Designing a nanobody against translation initiation factor 1A 2

Target, translation initiation factor 1A 2: MRKRREGSAAPSTQEVTRVRTPRKENHEVLATVGSLLGSKRVNLQCMDGVVRMGRIPGSKNKKMWIREGDVVIVTPWEIQDTKADVIWKYTRPQIEWLERKGYLK

Starting nanobody, numbered sequentially along the chain: QVQLVESGGGLVQAGGSLRLSCAASGSTFGIIQQGWYRQAPGKQRELVATITDKGIIYYADSVKGRFTISRDNAKNTVYLQMNSLKPEDTAVYYCRHILLRDDDLVPYWGQGTQVTVSS

Predicted structure:
Amino acid sequence: MRKRREGSAAPSTQEVTRVRTPRKENHEVLATVGSLLGSKRVNLQCMDGVVRMGRIPGSKNKKMWIREGDVVIVTPWEIQDTKADVIWKYTRPQIEWLERKGYLK
Amino acid sequence: QVQLVESGGGLVQAGGSLRLSCAASGSTFGIIQQGWYRQAPGKQRELVATITDKGIIYYADSVKGRFTISRDNAKNTVYLQMNSLKPEDTAVYYCRHILLRDDDLVPYWGQGTQVTVSS
């Protein structure tokens, strides 16, 4: 770890080379966003083979701006497995990383 | 409302083949995904294969290379071709379709068809 903090060493955005992946212990699933259904709902093509209705968080301070084609992490609902909560949205560079590593095939 | 009827189940020797069919009738507008699940006695129901309205196909790892999902939209029918069957494939197979209704995704299930694979 670097010991000094000179103002010249700006943090590199390449820390995004360590991209969050879904945690199976939390039942997290990758999905691509399909059509937007309004009222904070989206169609999701989940990588576990199930299509789901995604619920976008209620957005007090930060709105999650979701568009068709985005890649997200979701947590499926236990009882209604056609629904899921969107918990993470990837940036474009992170999506490219996921593609290179085979997560989006 | 939609009704799904599976057919094509039966008894088969290991290594054999079966083709399941799922015919849909009623108000079939808005189908988003069609698929097959199975449930062996004492086990949880598991996904086998799905196909979306855009043609995206998924297979469970346990059936990849042996099972093929397909459909005939003119007949409102989805198929599961099951080859190289193993005793562990023994289960009741259920057809499921997911339809978009009133801005919600609504699952419909068939009654199931028994597949038994003897050693």

All structures and binding outcomes here are computed, and none has been measured.

1. Problem: Which way does predicted affinity move with I32->L in CDR1 and T50->I in CDR2? Solution: Sharply downward. In the starting design, I32 rests against target V51 and T50 hydrogen-bonds to the backbone of target G49. The variant has no reliable pose. Isoleucine lacks threonine's hydroxyl, a possible cause, but this pair cannot separate the mutations.

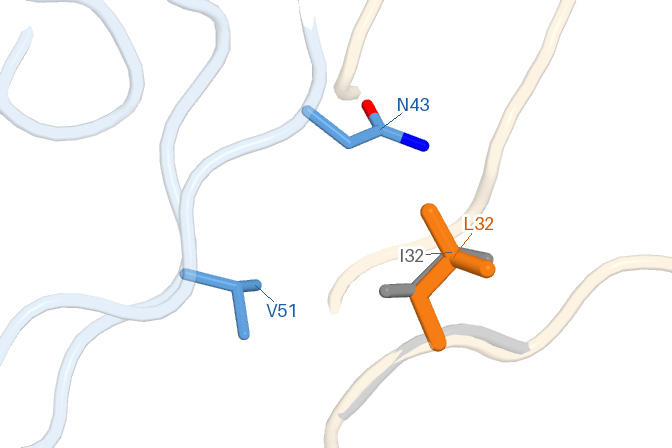
I32->L overlaid on the earlier pose near target N43 and V51, with the old side chain gray, the new one orange and target residues blue. Only one of the repeated predictions is pictured each time, with dashes for its possible hydrogen bonds; the description keeps to bonds found in a majority of the models.

2. Problem: For predicted binding, is Y58->R in CDR2 with L105->I in CDR3 an upgrade or a downgrade? Solution: A large downgrade. Y58 lies against target D48 and G49, and L105 against target V51, R52 and M53. With the ring removed and the leucine reshaped, the model cannot place the binder with confidence. Either mutation could be responsible.

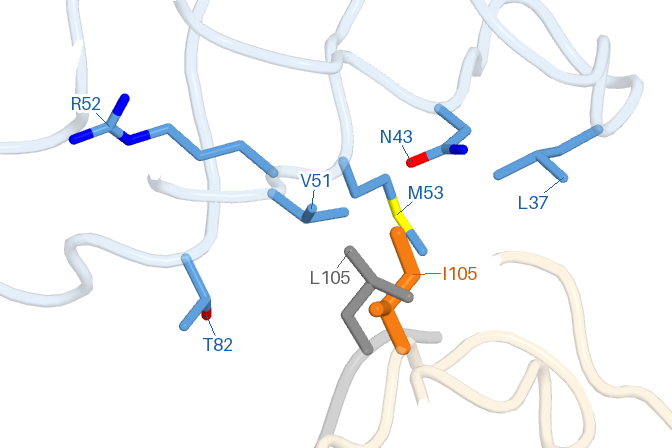
L105->I with target V51, R52 and M53.

3. Problem: Does Q33->W in CDR1 help or harm modelled binding? Solution: It harms. Q33 hydrogen-bonds to the backbone of target G49 and V51 and packs against V51. Tryptophan instead meets target G34 and Q45 in a different pose, suggesting that its bulk does not fit the original site.

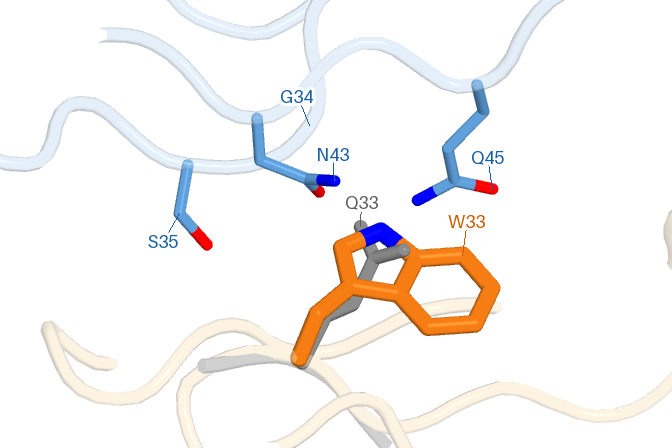
Q33->W near target G34 and Q45, with the old binder overlaid on the new pose.

4. Problem: Characterise the predicted effect of I98->M in CDR3. Solution: Unfavourable. Both side chains lean on target T82, so the contacts do not explain the decline.

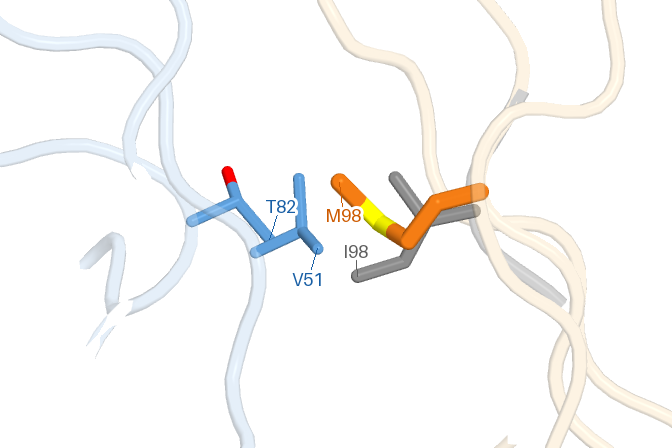
I98->M with target V51 and T82.

5. Problem: Where does computed affinity go with R96->G and D104->S, both in CDR3? Solution: Far down. R96 forms a salt bridge with target D81, while D104 only grazes target M53 and K83. The variant removes both charges and has no dependable pose. Losing the bridge may matter, but neither mutation is isolated.

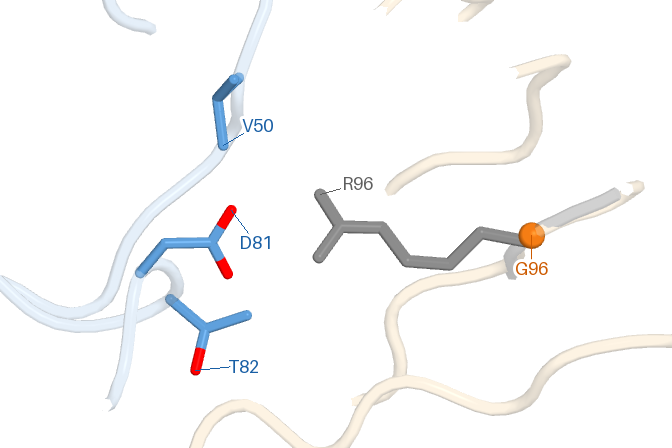
R96->G overlaid on the earlier pose near target D81 and T82.

6. Problem: Is the CDR1 variant Q33->Y a predicted upgrade or downgrade? Solution: A severe downgrade. Glutamine's bonds to the backbone of target G49 and V51 give way to no trustworthy pose at all. Together with tryptophan, this suggests that position 33 has little room for an aromatic ring.

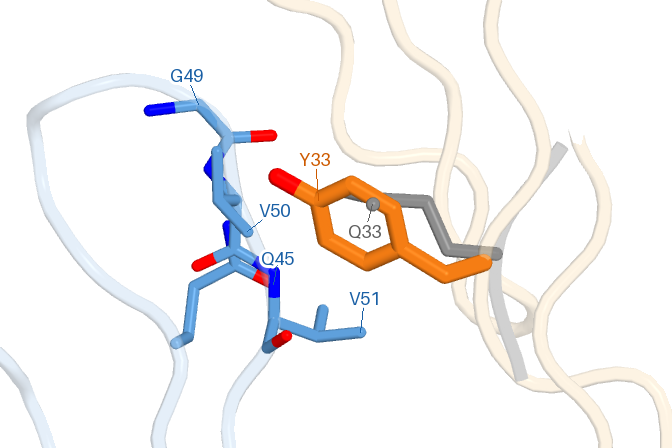
Q33->Y overlaid on the earlier pose near target G49 and V51.

7. Problem: Does T50->I alone, in CDR2, help or harm predicted binding? Solution: It harms greatly. The binder again lacks a credible pose, so this mutation is enough to account for variant 1. Isoleucine is branched like threonine but larger, and its side chain cannot hydrogen-bond to target G49. A small polar residue is probably needed here.

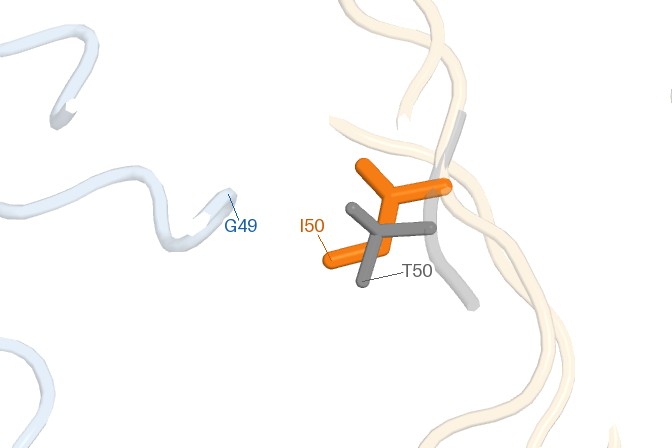
T50->I with target G49.

8. Problem: What is the modelled effect of D104->G in CDR3? Solution: Strongly unfavourable. Aspartate brushes target M53 and K83, and glycine brushes target R41 and M53. Such faint contacts do not explain so large a loss, though glycine may loosen the loop or forfeit an attraction to K83.

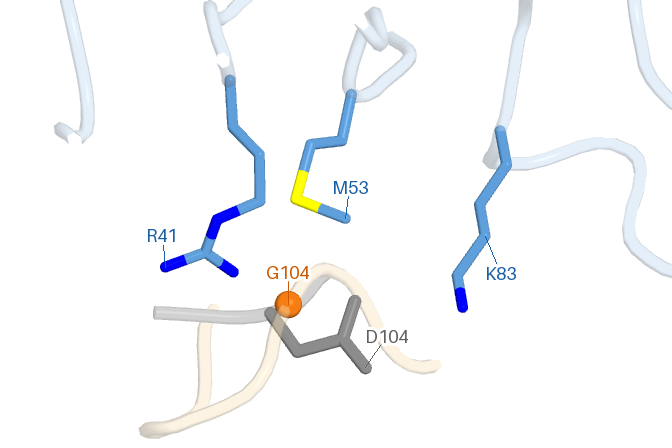
D104->G with target R41, M53 and K83.

9. Problem: Which way does predicted affinity move with I32->L alone, in CDR1? Solution: It stays about level. Isoleucine's packing against target V51 becomes a light touch on target N43 and V51. The position seems to tolerate either hydrophobic shape, and the starting design remains the running best.

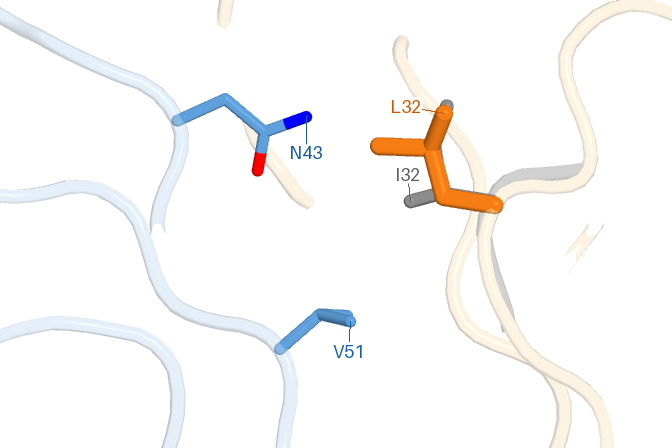
I32->L with target N43 and V51.

10. Problem: Is F29->S with Q33->G, both in CDR1, an upgrade or a downgrade for predicted binding? Solution: An upgrade, and the new running best. Position 29 has no lasting target contact before or after. G33 gives up glutamine's hydrogen bonds and only skims target V51. The pose shifts: binder I32 now packs against target N43 and bonds to it through its own backbone, and the backbone of binder T50 bonds to target Q45. Binder L105 leaves target V51, and binder P107 leaves target T82. Removing bulk at 33 may permit this new seating, but the credit belongs to the pair.

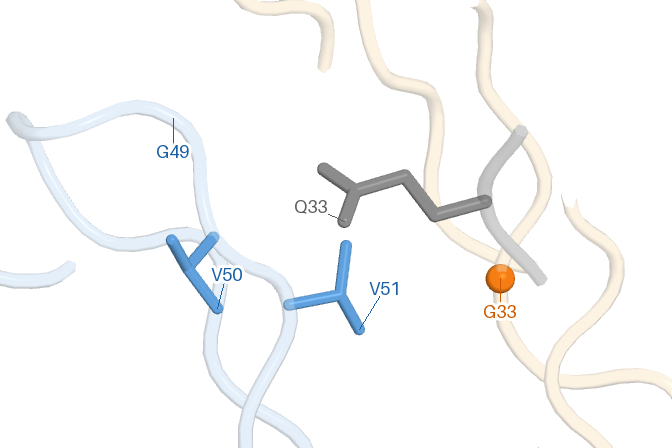
Q33->G with target G49, V50 and V51.

11. Problem: Does D103->F in CDR3 help or harm computed binding? Solution: Neither, really. A salt bridge with target R41 becomes packing against that residue, and binder L105 loses contact with target R52. An aromatic ring can lie along an arginine, which may offset the lost charge pair. The running best keeps D103.

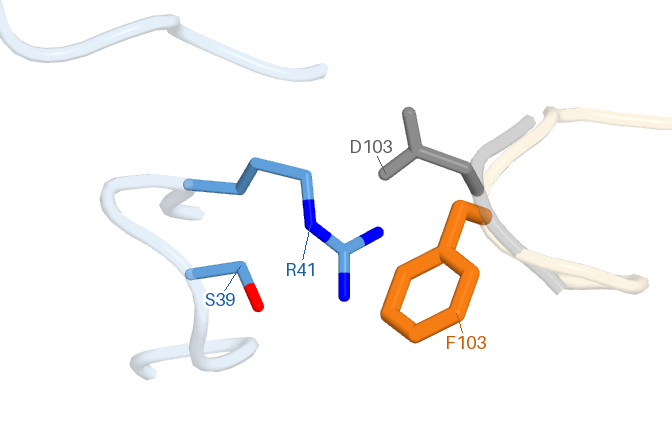
D103->F with target S39 and R41.

12. Problem: Characterise the predicted effect of D53->N in CDR2. Solution: Unfavourable. D53 hydrogen-bonds to target S35 and N43, whereas asparagine keeps only S35. Backbone bonds from binder T50 to target Q45 and from binder D102 to target R41 also disappear. Asparagine replaces one accepting oxygen with a donor group, so the site appears to prefer the carboxylate.

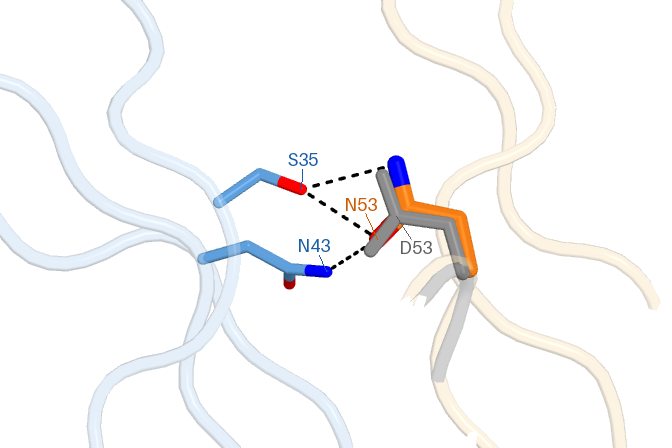
D53->N with target S35 and N43.

13. Problem: Where does modelled affinity go with D53->T and I57->L, both in CDR2? Solution: Steeply downward. The variant has no reliable pose. D53 bonds to target S35 and N43, while I57 scarcely reaches target Q45. Given the asparagine result, losing the carboxylate is the likelier cause, although leucine may contribute.

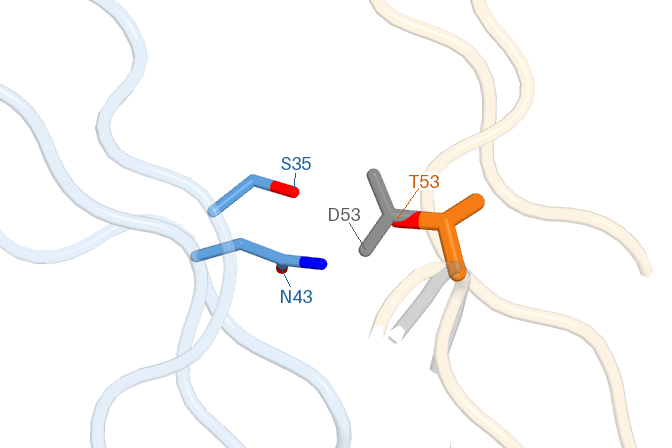
D53->T overlaid on the earlier pose near target S35 and N43.

14. Problem: Is L105->F in CDR3 a predicted upgrade or downgrade? Solution: An upgrade, which joins S29 and G33 in the running best. Leucine packs against target R52 and M53. Phenylalanine keeps both and also reaches target L37 and N43. The broader ring probably covers this partly hydrophobic patch more fully, outweighing the loss of binder T50's backbone bond to target Q45.

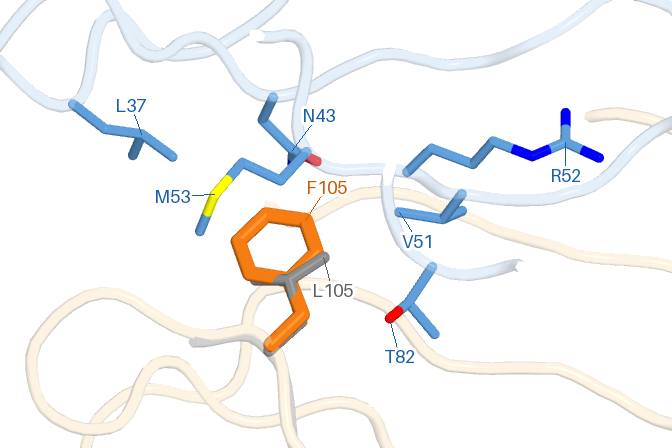
L105->F with target L37, N43, R52 and M53.

15. Problem: Does D102->Y in CDR3 help or harm predicted binding? Solution: It makes little difference. Aspartate only grazes target R41 and tyrosine finds no stable partner, although binder D104 gains a hydrogen bond to target Q80. This side chain seems peripheral, and the mutation is not kept.

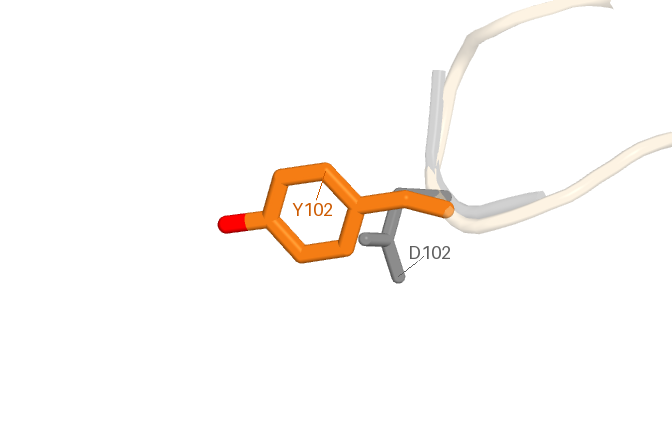
D102->Y, with no target residue close enough to be drawn.

16. Problem: What is the computed effect of I57->L in CDR2 with L100->R in CDR3? Solution: Unfavourable. Position 57 loses its faint contact with target Q45. L100 lightly touches target L37, R41 and M53, whereas arginine packs against L37 alone. A positive charge near target R41 may be unwelcome, but the two effects cannot be separated.

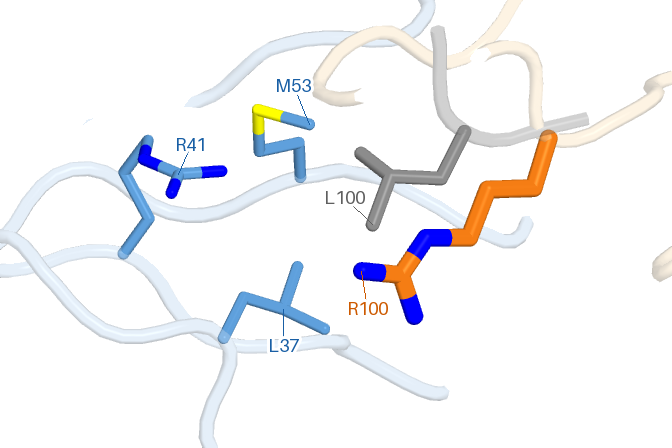
L100->R with target L37, R41 and M53.

17. Problem: Which way does predicted affinity move with T50->D in CDR2 and D104->Y in CDR3? Solution: Far downward. In the running best, T50 hydrogen-bonds to target Q45 and the backbone of target G49, and D104 forms a salt bridge with target K83. The variant cannot be placed with confidence. Aspartate lacks threonine's donor hydroxyl and tyrosine lacks the negative charge, so either could be the cause.

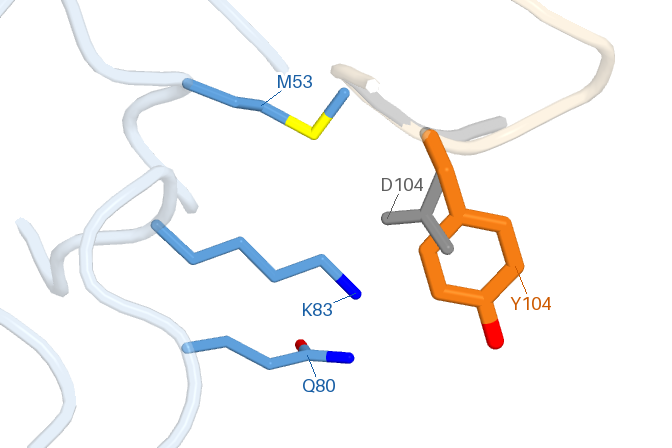
D104->Y overlaid on the earlier pose near target M53, Q80 and K83.

The overall best is variant 14, carrying F29->S, Q33->G and L105->F. It has a confidently modelled interface and is predicted to bind far better than the starting design.

Final sequence: QVQLVESGGGLVQAGGSLRLSCAASGSTSGIIGQGWYRQAPGKQRELVATITDKGIIYYADSVKGRFTISRDNAKNTVYLQMNSLKPEDTAVYYCRHILLRDDDFVPYWGQGTQVTVSS

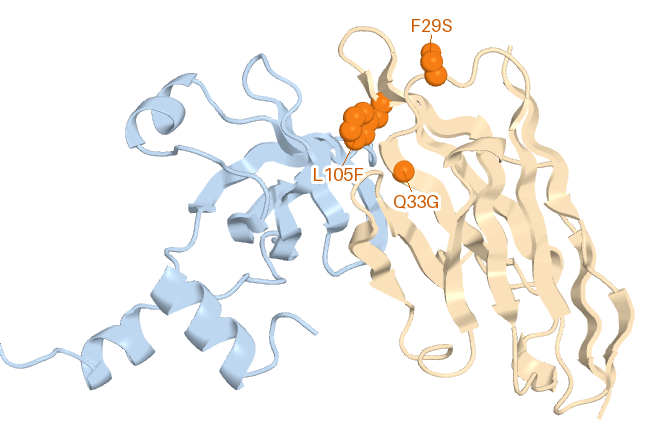
The final complex, with the target pale blue, the binder pale orange and side chains that differ from the start as orange spheres.

The predictions favour a binder that meets the target's strands with precise polar contacts from CDR2. Binder T50 offers a hydroxyl to target Q45 and G49, and D53 a carboxylate to target S35 and N43. Around them, binder K54 pairs with target E68, I56 packs against target T32 and Q45, and Y58 covers target M47 to G49, though none of these three is tested alone.

In CDR3, the predictions favour an aromatic ring at 105 over target L37, N43, R52 and M53, aspartate at 104 facing target K83, and isoleucine at 98 beside target V51. Position 103 accepts either aspartate or phenylalanine against target R41. In CDR1, they favour glycine at 33 together with serine at 29, and a hydrophobic residue at 32 near target N43. The changes to avoid are aromatic bulk at 33, methionine at 98, and loss of the hydroxyl at 50 or the carboxylates at 53 and 104.